Reading a nanobody interface on an IclR-family regulator, one variant at a time

The target is an IclR family transcriptional regulator from Actinomycetes, and the sequence shown may be only one domain of it. Proteins of this family typically pair a DNA-binding domain with a domain that senses small molecules.

Target sequence: MTLRVFELASSVLGSFDLRTEASHVMSDLAARFDENVYLVVPDGARAMCLDLIESSRPVRVMSLSVGRSLPLFIGGAPLALLAELEDTSLPKVLATGPLSTPLGDEVTEEELRSVLVQTRKRGYAISLEDVTPGVAALGACIFDRSGRPVAALSFGGFIANFAQPRLTELADALVEGALTISKRLGFQSTH

The binder is a nanobody, a single antibody domain that makes most of its contacts through three variable loops, CDR1, CDR2 and CDR3. Residues are numbered sequentially along each chain, so the nanobody numbers do not follow an antibody scheme.

Starting binder sequence: QVQLQESGGGLVQPGGSLRLSCAASGSISSFRLMGWYRQPPGKQREWVATITSFGGTYYADSVKGRFAISRDNAKNTVYLQMNDLKPEDTAVYYCNALSSKDNSWGQGTQVTVSS

Computed backbone of the complex, before any changes:
């Protein structure tokens, strides 16, 4: 067995552990709030959807599905990851060239850095109509035992369902859920 | 950080109308979600209306058909037209602007509906 085969096997097993540890939290959030719940992992300058629980709403909005990806600078979960991976991942994102959203909005480096600062300060990411008109998302980062960001938990859905005070309720539950998953992965929080 | 200043509140009789304005200190074109909230006396702040950057408008059931939200990006202003006002509309009205970066609130303007 070559080192490359061992590295691939270890990566697959790590992803399986993450999905297993996240499953109860994701199910709880989906049942309580009835919004799409995403589990997302970083992949270079992009973020990939590892798992998804769809809402039961009659009209559902989907920006992402399992196995699909978004640039790290777009979306709730991608921005939450980028905020915690800024030093290592932002250079890779910027190297892809001028940044624009799928809707054609330019994203400058200065604006993106400011968004990441506020995301870290707030404790979660907010994405409003970055990919699809009428769609909002929130993202909260998940950490492993060494304190490294390894995934993000996300709500996504129709933007009207993300107005206050529900925005705060969703955000608080998402952050709490992400911390619960992190603790199950061995993360030690001082708070 | 964008500063928001509400105006247009006051005392009005039941059935009357008021138009609230929320003036921003800078561009509001980047704020994808703007809205109005209100805090009735002795109650918690509650949602009233939302406008998105793509023109979607949404209203609380208690104000549907009576209130209209609009935005003028050139003037950096959001409006709330309030018609057929009722005593239960008495509250401090707050403007909110939300983007991926900022969550800004105004200081509020008092609306009092009394016979």
């Amino acid at each position: 067995m070559t080192l490359r085969v061992f590295e691939l096997a270890s990566s697959v097993l790590g992803s399986f552990d993450l999905r297993t540890e996240a499953s109860h939290v994701m199910s709880d959030l989906a049942a309580r709030f009835d919004e799409n719940v995403y589990l997302v992992v970083p992949d270079g300058a992009r973020a990939m959807c590892l798992d998804l629980i769809e809402s039961s709403r009659p009209v559902r909005v989907m920006s992402l599905s399992v196995g699909r990806s978004l640039p790290l600078f777009i979306g709730g979960a991608p921005l939450a990851l980028l905020a915690e991976l800024e030093d290592t991942s932002l250079p890779k994102v910027l190297a892809t060239g001028p940044l624009s959203t799928p809707l054609g909005d330019e994203v400058t480096e200065e604006e993106l850095r400011s968004v990441l600062v506020q995301t870290r300060k707030r404790g979660y990411a907010i994405s409003l109509e970055d990919v699809t008109p009428g769609v909002a998302a929130l993202g909260a980062c998940i950490f492993d035992r060494s304190g490294r960001p390894v995934a993000a938990l996300s709500f996504g859905g129709f933007i009207a369902n993300f107005a206050q005070p529900r925005l705060t309720e969703l955000a608080d539950a998402l952050v709490e859920g992400a911390l619960t998953i992190s603790k199950r992965l061995g993360f030690q929080s001082t708070h | 950080q964008v500063q928001l200043q509400e105006s247009g509140g006051g005392l009005v009789q039941p059935g009357g109308s008021l138009r609230l304005s929320c003036a921003a200190s800078g561009s509001i074109s980047s704020f994808r979600l703007m809205g109005w909230y209100r805090q009735p006396p002795g109650k918690q702040r509650e949602w009233v209306a939302t406008i998105t950057s793509f023109g979607g408008t949404y209203y609380a059931d208690s104000v549907k058909g009576r209130f209209a939200i609009s935005r003028d990006n050139a003037k950096n202003t959001v409006y709330l037209q309030m018609n057929d006002l009722k005593p239960e509309d008495t509250a401090v009205y707050y403007c909110n602007a939300l983007s991926s970066k900022d969550n800004s609130w105004g200081q509020g303007t008092q609306v009092t509906v009394s016979s």

The site on the target mixes greasy and acidic surface. Leu103, Leu128, Ile159, Ala160, Phe162 and Leu167 offer hydrophobic contact, while Asp105, Glu129 and Asp130 bring negative charge. In the starting design, binder Arg32 in CDR1 forms a salt bridge with target Asp105, and its neighbor Leu33 rests against Ile159. CDR2 covers Ile159, Ala160 and the Glu129 area, and CDR3 reaches Val115, Arg122, Ile126 and Leu128. All of the structures and binding outcomes discussed here come from computation, not from measurement.

The first variant is R32N/F54V. In the starting design, binder Arg32 pairs with target Asp105 and lies against Leu128, while Phe54 in CDR2 sits among Leu103, Glu129 and Pro133. The predicted effect is strongly unfavorable for binding, so the starting design remains the best design so far. The model finds no reliable placement for the variant, which leaves no new contacts to read. Both swaps shrink a side chain and one also removes a positive charge, but their shares of the loss cannot be separated.

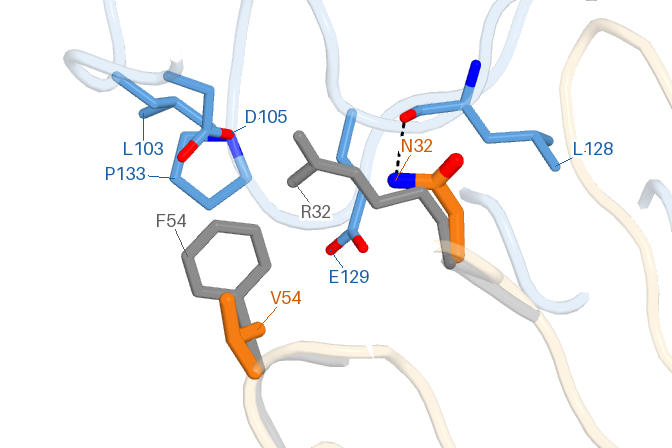
R32N/F54V, with the old side chains in gray, the new ones in orange and target residues Leu103, Asp105, Leu128, Glu129 and Pro133 in blue. Here and below, any dashes link polar atoms that lie close in one sampled model; only those that persist from model to model count as bonds in the text.

The next variant, R32T/Y58H, again alters Arg32, the partner of target Asp105, and adds a swap at Tyr58, a CDR2 residue lying on target Phe158 and Ala160. If the binder undergoes these swaps, its complex with the target is predicted to form far less readily, and the starting design is kept. No dependable pose emerges. Threonine cannot supply arginine's charge, which probably hurts near an aspartate, though the histidine may contribute just as much.

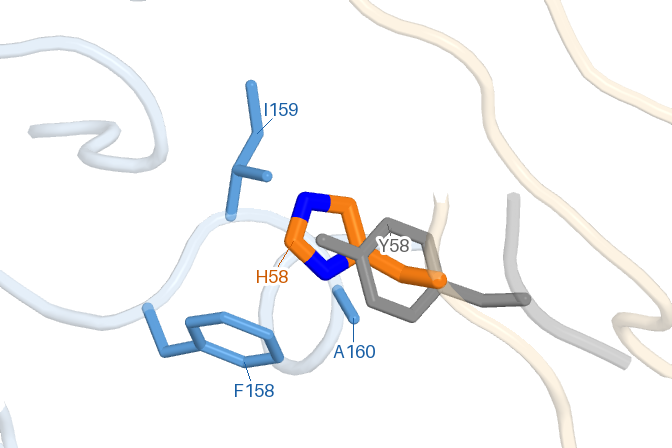
The Y58H swap beside target residues Phe158, Ile159 and Ala160.

S99Y/K101R moves to CDR3. Ser99 only grazes target Ile126 and Leu128, and Lys101 rests on Ser114. When binding is examined for this variant, the predicted result is a large loss relative to the best design so far, which stays unchanged. The variant's position on the target is uncertain. Lys101 to arginine keeps the charge, whereas Ser99 to tyrosine adds much bulk, so crowding at 99 is a possible cause, but the pair does not prove it.

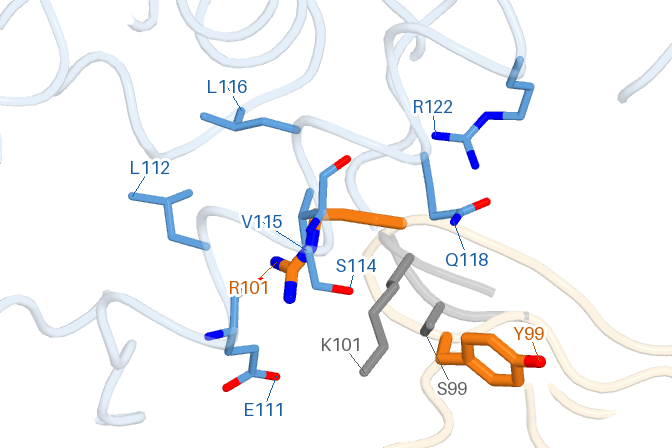
S99Y/K101R laid onto the earlier design's pose, near target residues Glu111, Leu112, Ser114, Val115, Leu116, Gln118 and Arg122.

R32T/S99F combines a swap at Arg32, with its salt bridge to target Asp105, and one at Ser99, with its light touch on Ile126 and Leu128. Applied to this binder, the pair is predicted to be strongly detrimental to binding the target, and neither swap is carried forward. Once more the modelled pose is not trustworthy. A lost charge and an added large ring are both plausible reasons, and nothing here tells them apart.

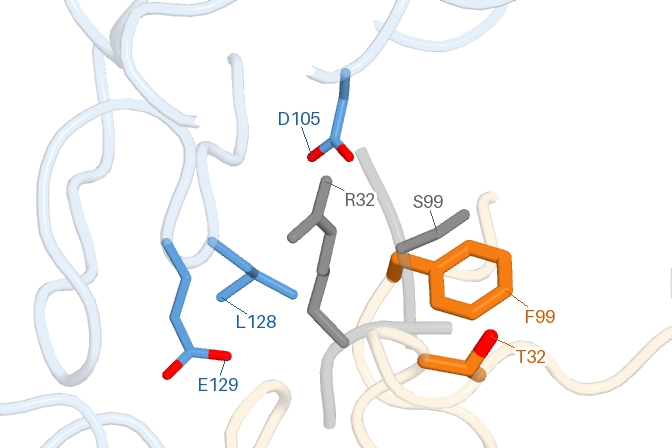
R32T/S99F laid onto the earlier design's pose, with target residues Asp105, Leu128 and Glu129.

Y58F is a single swap. Tyr58 lies against target Phe158 and Ala160, and phenylalanine differs from it only by lacking the hydroxyl. The predicted effect is neutral for binding, and the best design so far keeps its tyrosine. Phe58 holds the same two contacts, and the backbone of binder Ser53 gains a hydrogen bond to Glu129. The likely reading is that the aromatic ring does most of the work here and the hydroxyl adds little.

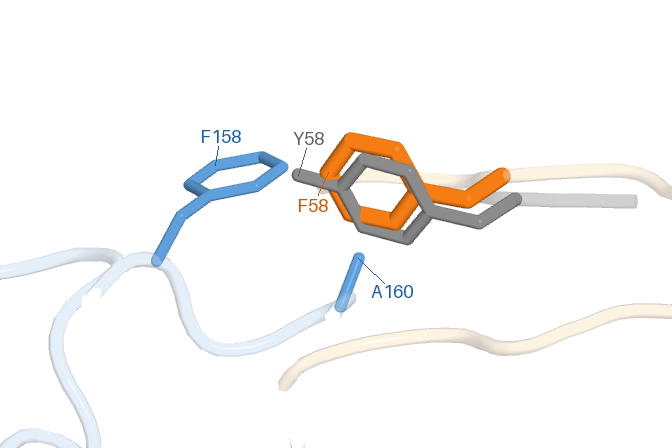
The Y58F swap against target residues Phe158 and Ala160.

F54T replaces the CDR2 phenylalanine that touches target Leu103, Glu129 and Pro133 with a small, polar residue. If the binder undergoes this swap, its complex with the target is predicted to form about as readily as before, and Phe54 is retained. Thr54 gives up Leu103 and Pro133 but makes a hydrogen bond to Glu129 while still resting on it. That polar contact may offset the lost greasy surface.

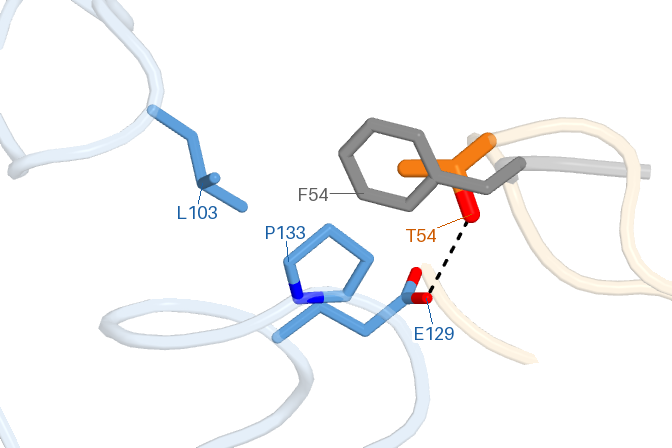
The F54T swap near target residues Leu103, Glu129 and Pro133.

T52R/Y58I changes two CDR2 positions. Thr52 sits on target Ile159, and Tyr58 covers Phe158 and Ala160. When binding is examined for this variant, the predicted result falls far below the best design so far, which carries on as it was. There is no settled pose to inspect. A long charged chain beside an isoleucine and the loss of an aromatic ring could each be harmful, and the effects remain entangled.

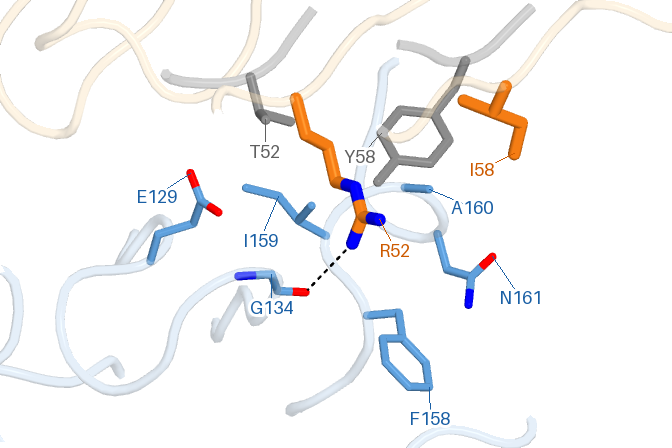
T52R/Y58I with target residues Glu129, Gly134, Phe158, Ile159, Ala160 and Asn161.

S53N enlarges a CDR2 serine that hydrogen-bonds to target Glu129 while keeping the position polar. Applied to this binder, the swap is predicted to be neutral for binding the target, and Ser53 stays. Asn53 has only a marginal contact with Glu129, but neighboring Thr52 now rests on that same residue. The new contact may make up for the lost hydrogen bond.

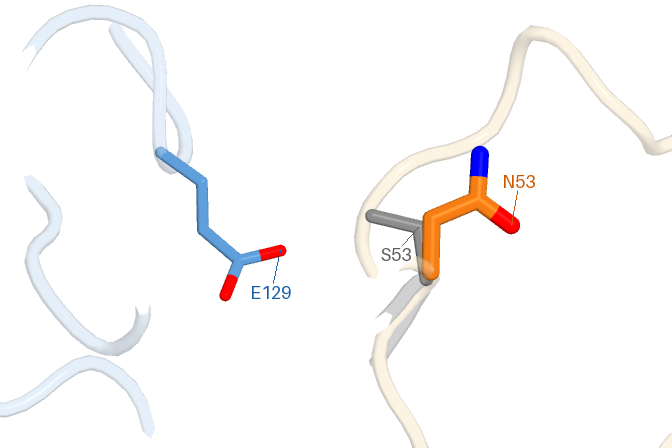
The S53N swap beside target residue Glu129.

T52H/K101S pairs a CDR2 swap with one in CDR3. Thr52 touches target Ile159, and Lys101 touches Ser114. The predicted effect is strongly unfavorable for binding, so both original residues remain. The model cannot place this variant with confidence. Histidine is bulkier than threonine and serine lacks lysine's charge, but the contacts do not show which change matters.

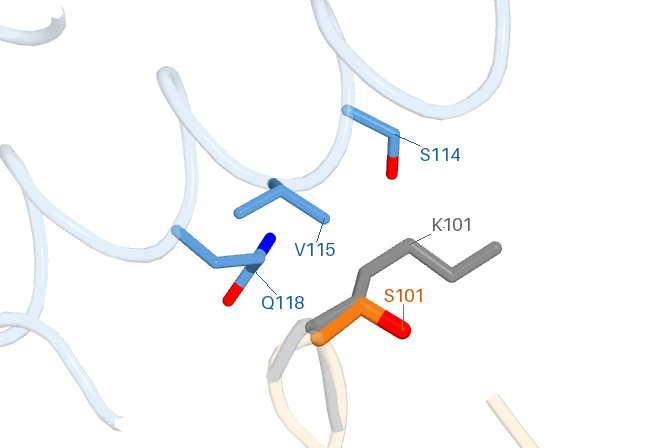
The K101S swap with target residues Ser114, Val115 and Gln118.

T52Y/S99F puts a large aromatic residue at each of two small positions: Thr52, which sits on target Ile159, and Ser99, which brushes Ile126 and Leu128. If the binder undergoes both swaps, its complex with the target is predicted to form far less readily, and the best design so far is unchanged. The pose is again unreliable. Too much bulk is a reasonable suspicion, although either ring could be responsible.

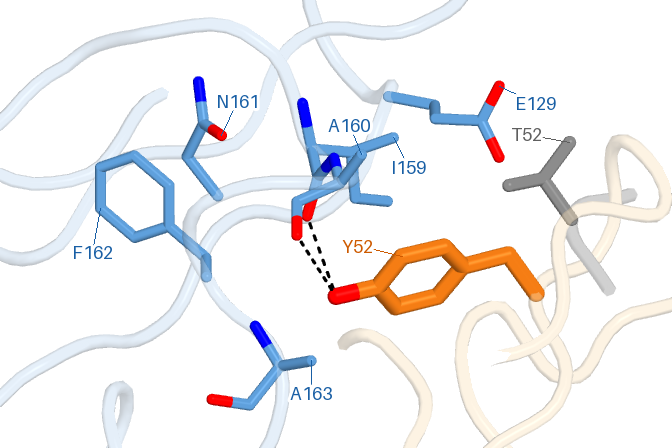
The T52Y swap near target residues Glu129, Ile159, Ala160, Asn161, Phe162 and Ala163.

L98R acts alone. Leu98 in CDR3 lies against two target leucines, Leu128 and Leu167. When binding is examined for this variant, the predicted result is a large loss relative to the best design so far, which keeps Leu98. No credible arrangement is found for Arg98. Because this is the only swap, the loss belongs to it, and the likely reason is that a charged side chain poorly replaces a greasy one between leucines.

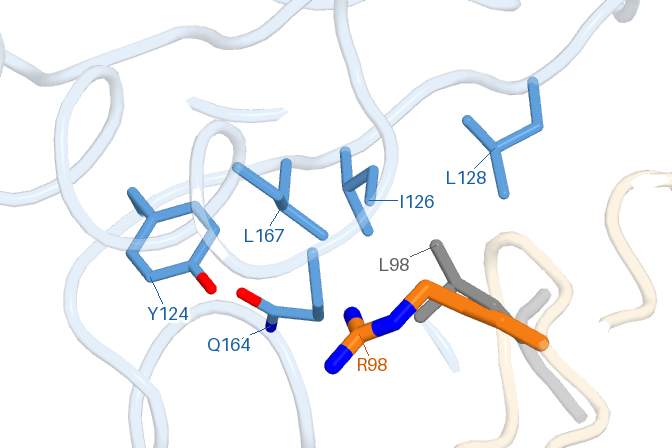
The L98R swap with target residues Tyr124, Ile126, Leu128, Gln164 and Leu167.

R32W/K101N removes two positive charges from the binder. Arg32 bridges to target Asp105 and rests on Leu128, and Lys101 sits on Ser114. Applied to this binder, the pair is predicted to be strongly detrimental to binding the target, and it is set aside. The variant has no dependable pose. Losing positive charge near acidic residues is a likely contributor, but the two positions changed together.

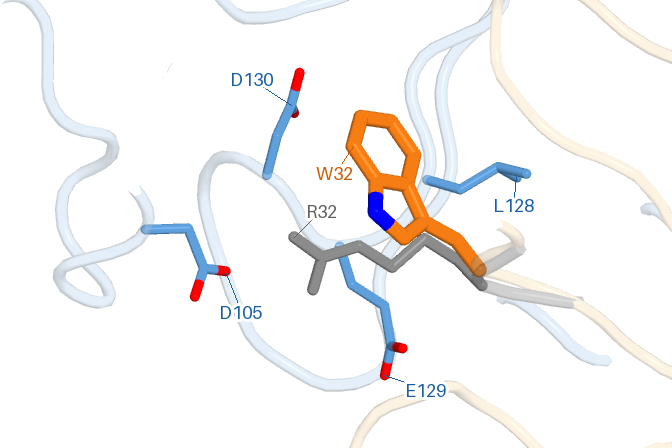
The R32W swap with target residues Asp105, Leu128, Glu129 and Asp130.

L33M is a swap between two hydrophobic side chains in CDR1, where Leu33 touches target Ile159. The predicted effect is strongly favorable for binding, and L33M becomes part of the best design so far. Met33 contacts Leu128, Ile159 and Ala163. Around it, Arg32 gains hydrogen bonds to the backbones of Leu128 and Glu129, and Thr52 gains one to Glu129. Methionine's longer, flexible chain probably lets it touch more of this greasy patch.

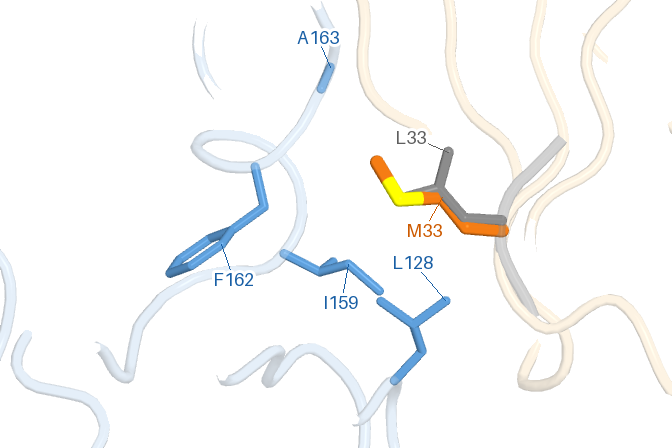
The L33M swap against target residues Leu128, Ile159, Phe162 and Ala163.

R32N now appears by itself, in the Met33 background. Here Arg32 forms salt bridges with target Asp105 and Asp130, hydrogen-bonds to the backbones of Leu128 and Glu129, and rests on Leu128. If the binder undergoes this swap, its complex with the target is predicted to form less readily, a clear loss, so Arg32 stays. Asn32 keeps only the Leu128 contact, and the backbone hydrogen bond from Ser53 to Glu129 also disappears. The missing positive charge is the likely main reason.

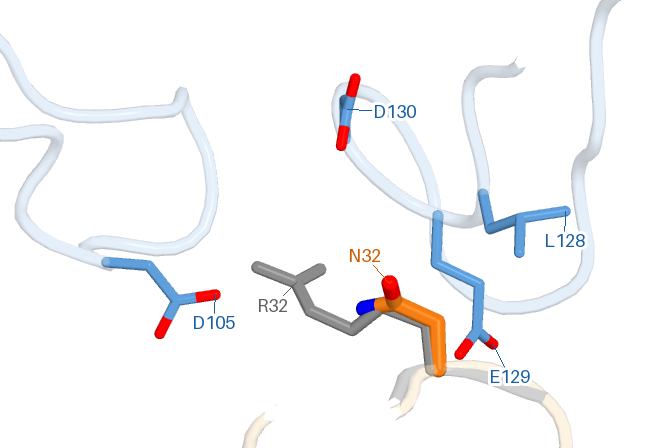
The R32N swap with target residues Asp105, Leu128, Glu129 and Asp130.

F54Y/K101A adds a hydroxyl to the CDR2 ring lying on target Leu103, Glu129 and Pro133, and trims the CDR3 lysine that touches Ser114 and Gln118. When binding is examined for this variant, the predicted result is a clear gain over the best design so far, and both swaps are carried forward. Tyr54 keeps its three neighbors and adds a hydrogen bond to Asp105, while Ala101 contacts Val115. The new hydrogen bond is an attractive explanation, but the credit belongs to the pair.

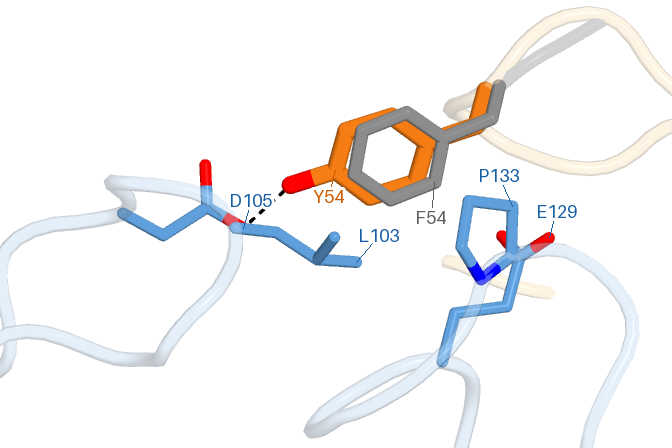
The F54Y swap with target residues Leu103, Asp105, Glu129 and Pro133.

T52S trims one methyl group from a CDR2 residue that hydrogen-bonds to target Glu129 and rests on Glu129 and Ile159. Applied to this binder, the swap is predicted to be beneficial for binding the target, a clear improvement, and Ser52 joins the best design so far. Ser52 keeps the hydrogen bond and the Ile159 contact. Nearby, Tyr54 now rests on Asp105 and the Gly55 backbone bonds to Glu129, while Ser53 loses a hydrogen bond to Glu129. The smaller side chain may let the loop settle better, though this exchange of contacts does not fully explain the gain.

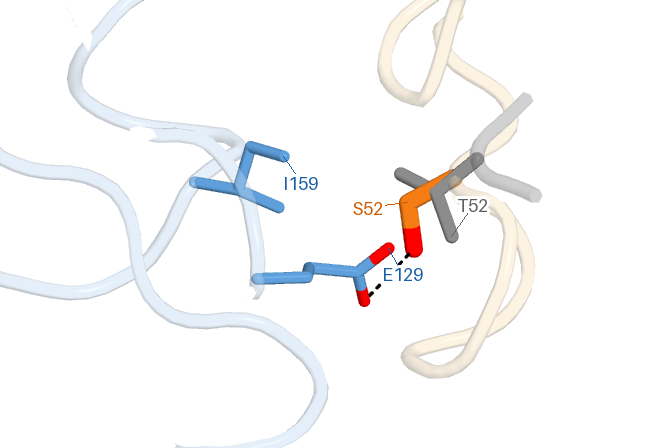
The T52S swap with target residues Glu129 and Ile159.

N103G removes a CDR3 side chain that makes only slight contact with target Gln164. The predicted effect is neutral for binding, and Asn103 is kept. Gly103 has no steady contact with the target. Little was touching there to begin with, which probably accounts for the small consequence.

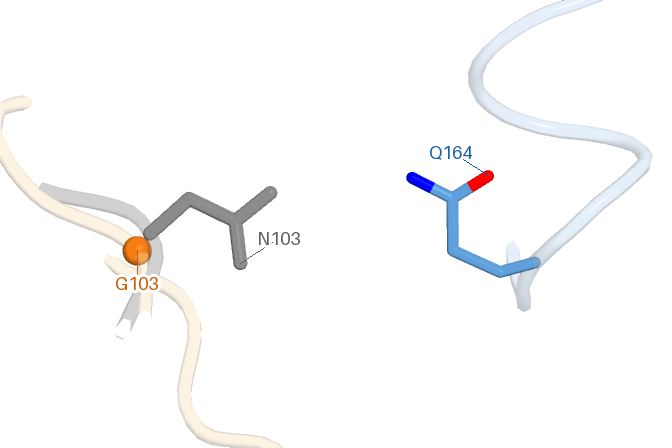
The N103G swap near target residue Gln164.

S100W replaces a small CDR3 residue with the bulkiest natural side chain. Ser100 rests on target Val115, hydrogen-bonds to the backbone of Ile126, and uses its own backbone to bond to Arg122. If the binder undergoes this swap, its complex with the target is predicted to form far less readily, and Ser100 remains. Trp100 touches Thr101, Val107, Val115 and Asp130, bonds to Asp130 and keeps the Arg122 link. However, the bond to Ile126 is gone, as are the Tyr54 and Gly55 backbone bonds to Glu129, though Ser53 gains one to that residue. The tryptophan's size probably disturbs the fit, and its added contacts do not compensate in the prediction.

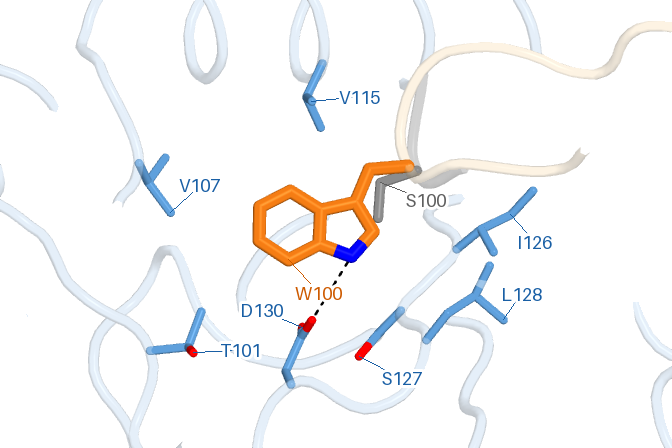
The S100W swap with target residues Thr101, Val107, Val115, Ile126, Ser127, Leu128 and Asp130.

The overall best design is therefore the starting nanobody with L33M, F54Y, K101A and T52S. It is predicted to bind far better than the start, and its modelled interface is confident. Whether it binds in reality is unknown.

Final binder sequence: QVQLQESGGGLVQPGGSLRLSCAASGSISSFRMMGWYRQPPGKQREWVATISSYGGTYYADSVKGRFAISRDNAKNTVYLQMNDLKPEDTAVYYCNALSSADNSWGQGTQVTVSS

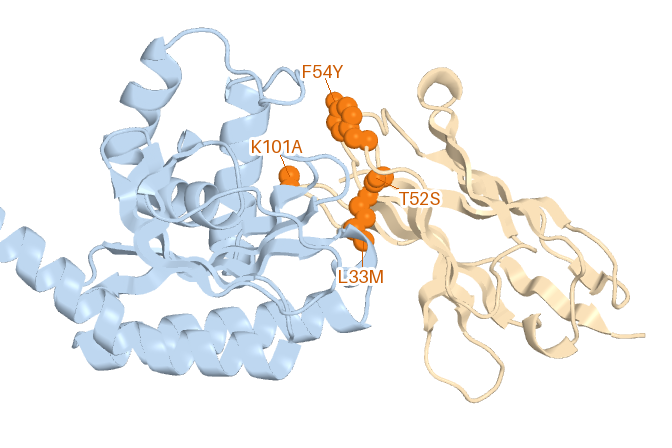
The whole final complex, with the target in pale blue, the binder in pale orange and the side chains that differ from the start as orange spheres.

Taken together, the predictions favor a binder that matches both the acidic and the greasy parts of this site. At position 32 they favor arginine, facing target Asp105 and Asp130. Asparagine alone costs binding, and asparagine, threonine and tryptophan all appear in losing pairs. At 33, methionine is favored over leucine against Leu128, Ile159 and Ala163. At 98, a hydrophobic side chain suits the leucine-lined surface, and arginine does not.

In CDR2, position 52 favors a small hydroxyl residue, with serine ahead of threonine. Arginine, histidine and tyrosine there all occur in losing pairs, so the warning against them is provisional. Position 53 tolerates asparagine. Position 54 is adaptable: threonine matches phenylalanine, and tyrosine belongs to a winning pair. Position 58 accepts either tyrosine or phenylalanine, while histidine and isoleucine were seen only in losing pairs.

In CDR3, serine is favored at 100 and tryptophan is best avoided. Large aromatic residues at 99 are suspect, but they were never tested alone. Alanine at 101 is compatible with the best design, though its own contribution is unresolved, and position 103 seems to matter little. The broad lesson is to keep positive charge opposite the aspartates, hydrophobic side chains over the leucines and Ile159, and small residues where the loops sit close to the target.